The target was a bacterial LysR substrate-binding domain-containing protein, possibly just one domain of it, with this sequence: MDFRTYRELALTAEPGWGIAFLKQHKYEIYHQTLYWLMDTGLHISKDELYVEQLAGCDIIFCRLHPFRLESFLRSQDIPLYKSDSESRWVLPQPILPYHYRRWRASLIMTSRIQIISAPLMVKR

The binder was a nanobody, which started as: QVQLQQSGGGLVQAGGSLRLSCAASGRGFSGRDTGWFRQAPGKEREFVGGINRLLDTITYADSVRGRFTISRDDAKATVYLQMNSLKPEDTAVYYCATGVGGVPVDDERDMRIWGQGTQVTVSS

The predicted pose of the binder on its target:
């Protein structure tokens, strides 16, 4: 199995679902779910966005206070299903793979141009 | 769910000025990139200028640099294109479009939502 494919799949929800992982009182939101939030118009600042390279795989995620995600989903009339370690919701429309891949490539390129050094948990 | 409504076009003498508006309705505008494009009769659509919301940068095509200015009003969910020192060559239908924050503003393939277009005619 390709390590890059495994890592990307393991950090995303099933098709048709968004997922946010609860870690240290914040949500971490990865890849396709993050793309959907940004495509739907949630503003993610550079300080909340992370691109880390792990074992040859680029990992894109954000860290958000739970209120930000919950308030945004409420504004979209989307129910959130919470658990101890994660929260999930049904996406109103499928994520478009073509546009996701273009967005992913753009963010990776942007991170390489702007990163002076890439500390493990960079907060900007 | 975001929809873009354009206004502000019309007929103007060479050397004159116009301001185009691109107003968003619906939620989720604040995190999106915005690009302005134009299409003259018989020509391909071309990039005019745009705002990258992730980087907070504004980019202009060379043909309009120094004459056109882009600004944004988040409270009104509106992006403006101020066009000064207009030339007959600026005659075109102008379109605004939005994409996910961080995508290249000059590539229409990354634009997901388009305004209806507004005619600008510059007489000699």
């Amino acid at each position: 199995m390709d390590f890059r494919t495994y890592r990307e799949l393991a950090l995303t929800a099933e098709p048709g679902w968004g997922i946010a992982f609860l870690k240290q009182h914040k949500y971490e939101i990865y890849h396709q779910t993050l793309y959907w939030l940004m495509d739907t118009g949630l503003h993610i600042s550079k300080d909340e966005l992370y691109v880390e390279q792990l074992a040859g795989c680029d990992i894109i995620f954000c860290r958000l206070h739970p209120f930000r995600l919950e308030s945004f989903l409420r504004s979209q009339d989307i129910p959130l299903y919470k658990s101890d370690s994660e929260s999930r919701w049904v996406l109103p429309q499928p994520i478009l793979p073509y546009h996701y891949r273009r967005w992913r490539a753009s963010l990776i390129m942007t991170s390489r141009i702007q990163i002076i050094s890439a500390p493990l948990m960079v907060k900007r | 769910q975001v929809q873009l409504q354009q206004s502000g076009g019309g007929l103007v003498q060479a050397g004159g000025s116009l301001r185009l508006s691109c107003a968003a309705s619906g939620r989720g505008f604040s995190g999106r990139d915005t690009g302005w494009f134009r299409q003259a009769p018989g020509k391909e659509r071309e990039f005019v200028g745009g705002i990258n919301r992730l980087l907070d940068t504004i980019t202009y095509a060379d043909s309009v640099r120094g004459r056109f200015t882009i600004s944004r009003d988040d409270a009104k969910a509106t992006v403006y294109l101020q066009m000064n020192s207009l030339k007959p060559e600026d005659t075109a239908v102008y379109y605004c479009a939005t994409g996910v924050g961080g995508v290249p503003v000059d590539d229409e393939r990354d634009m997901r939502i388009w305004g209806q277009g507004t005619q600008v005619t510059v007489s000699s």

Residues are numbered sequentially along each chain, without an antibody numbering scheme. Every complex described here was modeled, and every binding outcome is a prediction drawn from those models, not a measurement.

The site was largely helical, with a loop running from target G41 to S45. In the starting design, the binder's CDR3 set V100 and V103 against a mostly hydrophobic patch around target M38 and W103, and gathered D107, R109 and D110 around target R102. Binder R32 in CDR1 and R112 in CDR3 formed salt bridges with target D39, while CDR2 lay against target H43, K46, L49 and T110. Each variant was built on the best design so far, the current lead, and compared with it.

We began with R to Y at position 109 in CDR3, where the arginine rested against target R102 despite their like charges. The variant was predicted to bind much more weakly. The tyrosine only grazed target H99, and binder D110 no longer packed against R102. The arginine may have helped organize this charged cluster, at a benefit that outweighed the repulsion.

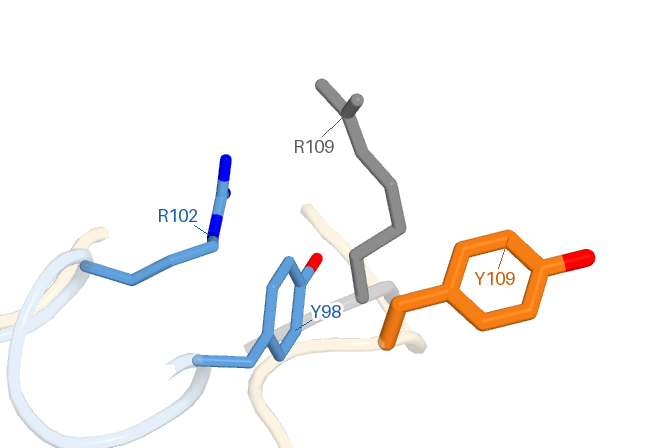
R to Y at position 109 near target Y98 and R102, with the old side chain gray, the new one orange and target residues blue. Only one of the repeated predictions is pictured each time, with dashes for its possible hydrogen bonds; the text follows the consensus of the predictions, so the two can differ.

In CDR2 came L to Y at position 54, whose leucine lay against target K46 and L49. Predicted binding was sharply reduced. The model could not place the tyrosine with confidence, so a poor fit for the larger, more polar ring is only a guess.

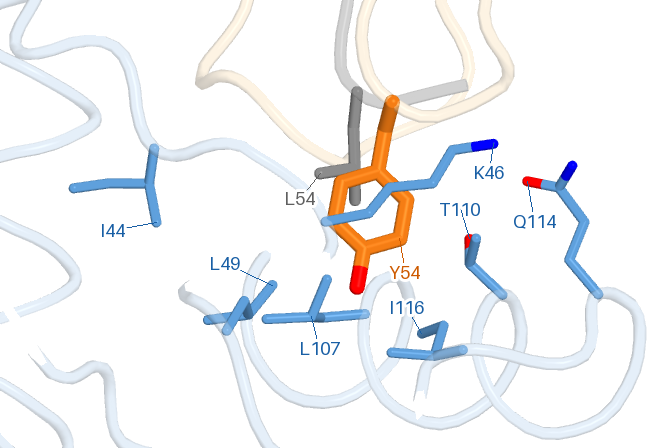
L to Y at position 54, with target K46, L49, L107 and their neighbors.

D to A at position 110 removed a CDR3 side chain that leaned on target R102 and formed a salt bridge with it. This was computed to be unfavorable. Alanine hardly reached the arginine, and although binder R53 gained a backbone hydrogen bond to target H43, losing a polar partner for R102 probably mattered more.

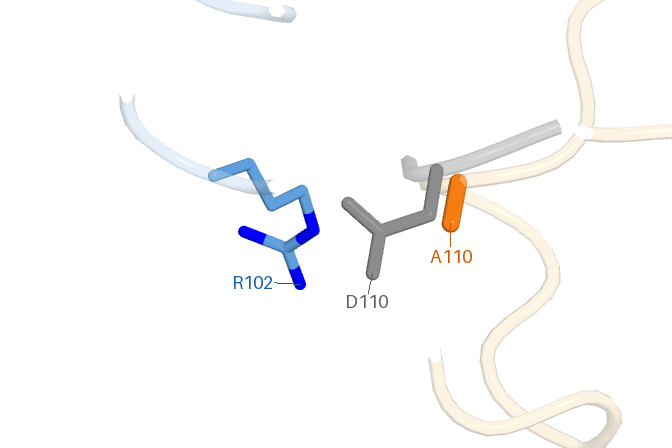
D to A at position 110, beside target R102.

The next variant combined G to A at position 101 with D to N at position 110. The CDR3 glycine had brushed target M38 and W103, and the aspartate was again the one paired with R102. It was predicted to bind more tightly and became the current lead. A101 added a light touch on target L107, and N110 hydrogen-bonded to R102. In CDR2, R53 gained its backbone hydrogen bond to target H43, and L54 reached L107. A small methyl group and a neutral polar partner may each have suited the surface, but neither swap can be credited alone.

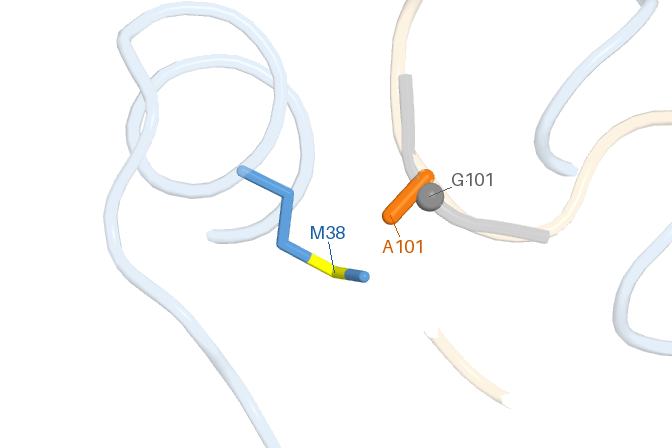
G to A at position 101, beside target M38.

A to V at position 101 then enlarged the side chain that lightly met target M38, W103 and L107. By the model, this variant was far less likely to bind. Valine pressed against M38, while both newly gained CDR2 contacts disappeared. Its branched side chain may have wedged the binder out of position.

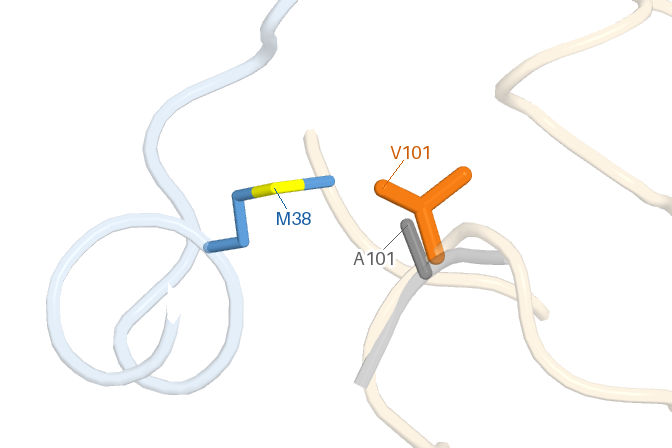
A to V at position 101, beside target M38.

In CDR1, S to T at position 30 altered a residue that just skimmed target G41. Predicted binding was essentially unchanged, and the lead stayed. Threonine skimmed G41 too, suggesting room for a methyl group at this edge. Binder R27 lost its packing against target Q76 at no evident cost.

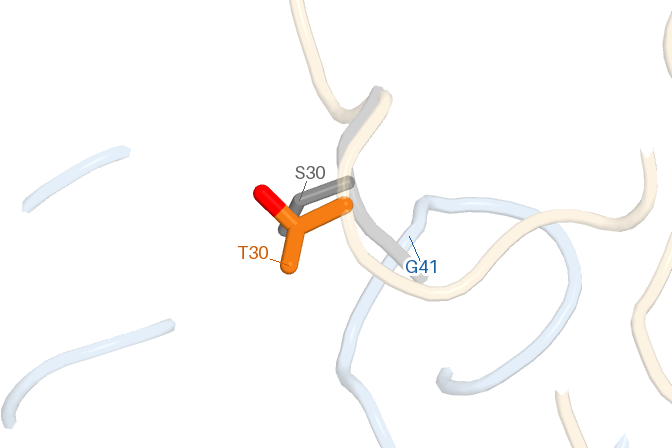
S to T at position 30, next to target G41.

G to H at position 28 was paired with D to G at position 107. The CDR1 glycine had faint contact with target T40, G41 and Q76, and the CDR3 aspartate formed a salt bridge with target R102. The pair was computed to be strongly unfavorable. Histidine settled against target G41, F72 and S75, hydrogen-bonding to the serine, and binder R27 also met S75. G107, however, kept no stable contact. The lost salt bridge is a plausible cause, though either swap could have disturbed its loop.

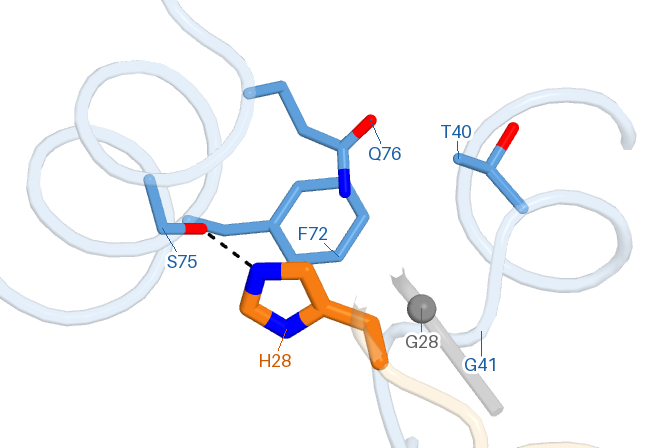
G to H at position 28, among target T40, G41, F72, S75 and Q76.

R to H at position 53 replaced the CDR2 residue that lay against target H43 and made a backbone hydrogen bond with it. Predicted binding fell steeply. The shorter histidine scarcely met H43, binder L54 left target L107, and binder R27 left Q76. A new salt bridge from binder D56 to target K46 did not compensate. Arginine's reach probably helped seat this loop.

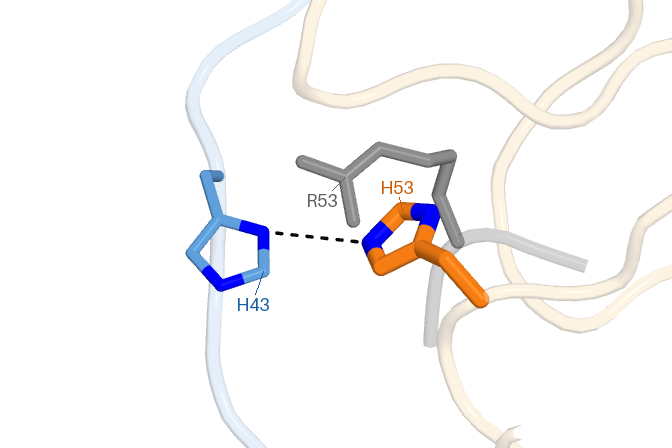
R to H at position 53, beside target H43.

Next door was L to F at position 54, where leucine now contacted target K46, L49 and L107. The variant was predicted to bind more weakly. Phenylalanine met the same residues, and binder R27 picked up target S75, but binder R53 lost its hydrogen bond to H43. Taken with the tyrosine result, this suggested that an aromatic ring fitted less well than leucine.

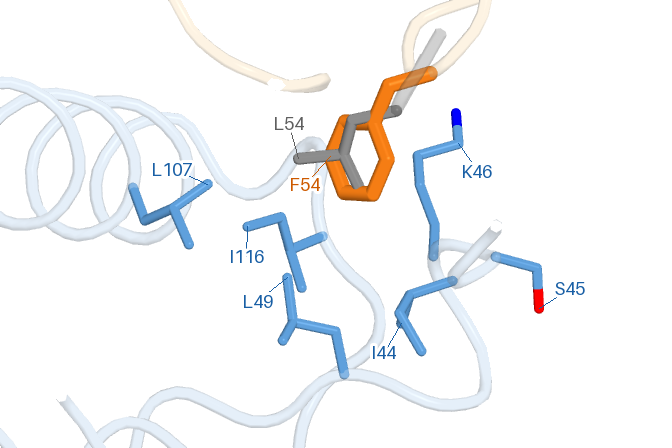
L to F at position 54, with target K46, L49, L107 and their neighbors.

N to L at position 110 exchanged the amide that hydrogen-bonded to target R102 for a hydrocarbon of similar size. The model made this variant less likely to bind. Leucine packed against target Y98, H99 and R102, and binder R109 and R112 gained contacts with target H99 and D39, respectively, while binder R27 and R53 lost some. As with alanine, the likely shortcoming was that nothing at this position could accept a hydrogen bond from R102.

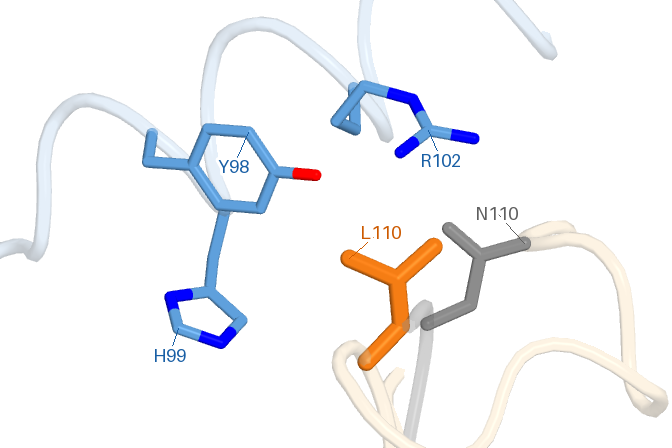
N to L at position 110, with target Y98, H99 and R102.

V to T at position 103 changed a CDR3 residue that sat against target W103. Predicted binding was improved, and this variant took over as the current lead. Threonine kept the tryptophan contact and also met target S106. With valine's shape but a hydroxyl in place of one methyl, it may have better matched a spot where aromatic and polar surfaces meet.

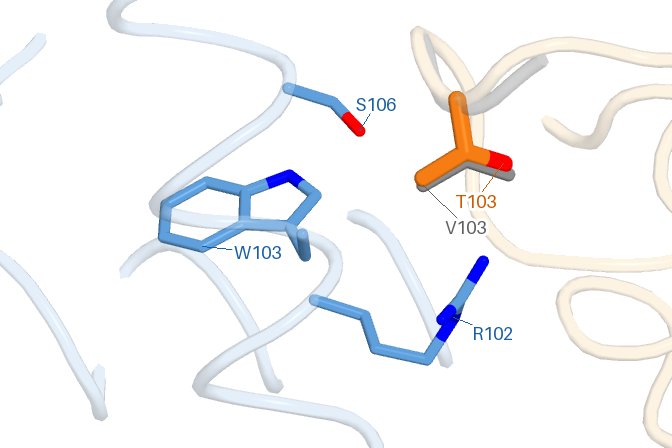
V to T at position 103, with target R102, W103 and S106.

On this lead, A to V at position 101 was tried again, with the alanine still in light contact with target M38, W103 and L107. The swap was computed to be highly unfavorable. Valine once more bore on M38. CDR3 gained contacts with target Y98, H99 and S106, but binder G31 lost its backbone hydrogen bond with target G41, and R53 let go of H43. Extra bulk here again seemed to pry other loops away.

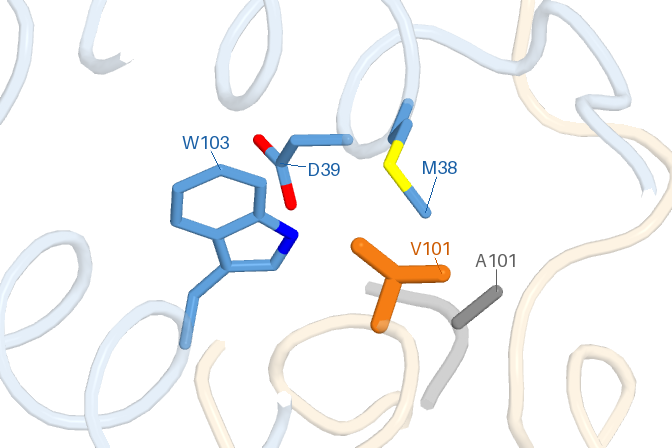
A to V at position 101, with target M38, D39 and W103.

Another CDR3 variant joined V to P at position 100 with G to A at position 102. The valine had nestled against target Y35, M38, D39 and W103, and the glycine had grazed target S106, L107 and T110. It was predicted to bind far more weakly. Proline lost M38 but kept the rest, alanine only brushed target W103, S106 and T110, and binder L54 slipped off L107. Both swaps restrict the backbone, so either might have distorted the loop.

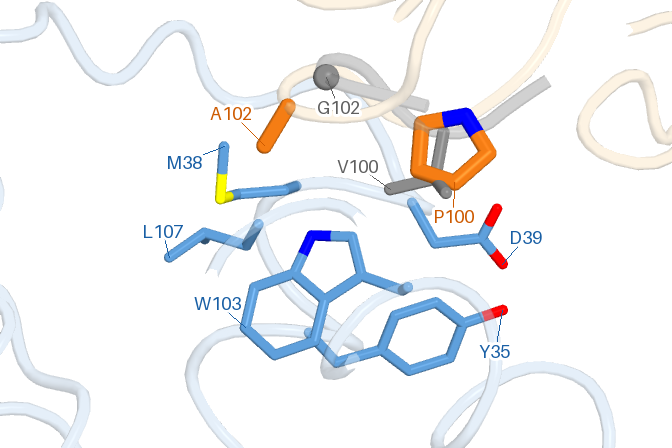
V to P at position 100 and G to A at position 102, with target Y35, M38, D39, W103 and L107.

D to N at position 33 concerned a CDR1 residue with no lasting contact with the target. By the model, the variant was more likely to bind, and it became the current lead. Asparagine had no lasting contact either, so the contacts do not explain the gain. Removing a negative charge may have acted indirectly.

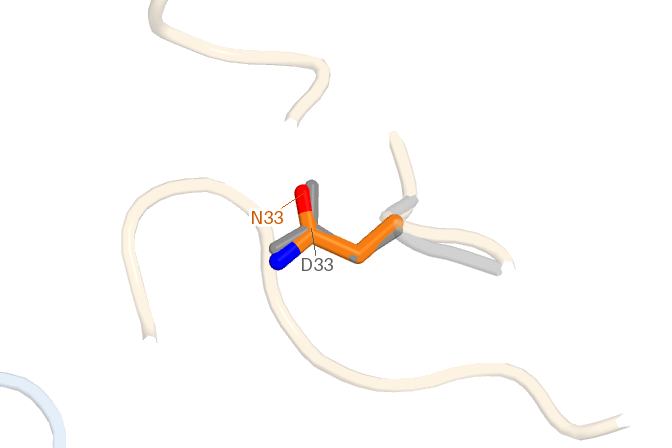
D to N at position 33, with no target residue close enough to be drawn.

P to E at position 104 replaced a CDR3 proline that only just reached target S106. Predicted binding stayed about level, so the lead was kept. Glutamate formed a hydrogen bond with S106, but any benefit may have been offset by the loss of proline's rigidity.

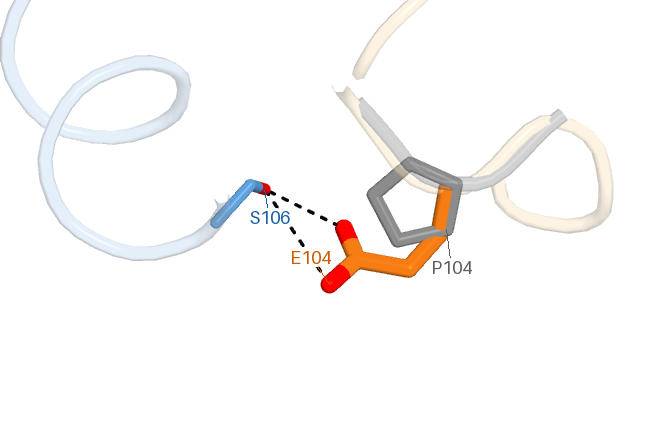
P to E at position 104, beside target S106.

G to R at position 102 put a long side chain where glycine had lightly touched target S106, L107 and T110. Predicted binding was greatly reduced. Arginine lay against target M38, L49 and L107, and binder R27 regained Q76, but binder L54 lost target K46. A bulky, charged group probably sat badly among these hydrophobic residues and crowded CDR2.

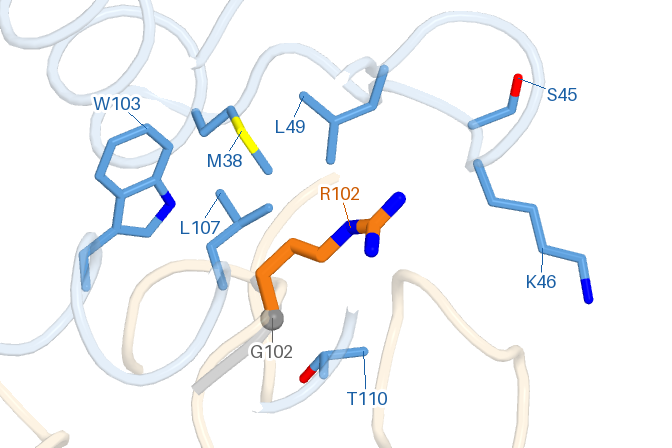
G to R at position 102, with target M38, L49, L107 and surrounding residues.

The best design overall was the lead that emerged from the swap at position 33: QVQLQQSGGGLVQAGGSLRLSCAASGRGFSGRNTGWFRQAPGKEREFVGGINRLLDTITYADSVRGRFTISRDDAKATVYLQMNSLKPEDTAVYYCATGVAGTPVDDERNMRIWGQGTQVTVSS

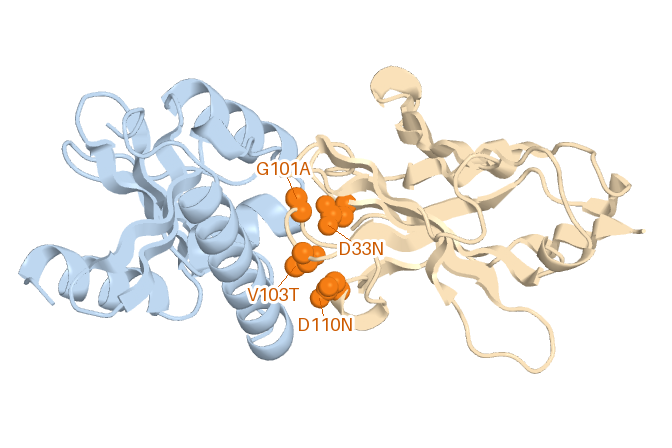
The whole final complex, with the target pale blue, the binder pale orange and the side chains that differ from the start as orange spheres.

It carried D to N at position 33, G to A at 101, V to T at 103 and D to N at 110. It was predicted to bind much more tightly than the starting design, with a confidently modeled interface.

For this target, the predictions favored a close fit by modest side chains in CDR3: valine at 100 against target Y35, M38 and W103, alanine at 101, glycine at 102 and threonine at 103. Target R102 was best served by polar partners, with binder D107 and N110 beside it and R109 left in place. In CDR2, the models preferred the long arginine at 53 against target H43 and the aliphatic leucine at 54 near K46 and L107. Binder R32 and R112 paired with target D39, and R27 with target D77, though these were never swapped. Neutral asparagine was favored at 33, while positions 30 and 104 tolerated the swaps tried. The predictions argued against added bulk at 101 or 102, aromatic rings at 54 or 109, and nonpolar side chains at 110, even when such swaps made new contacts of their own.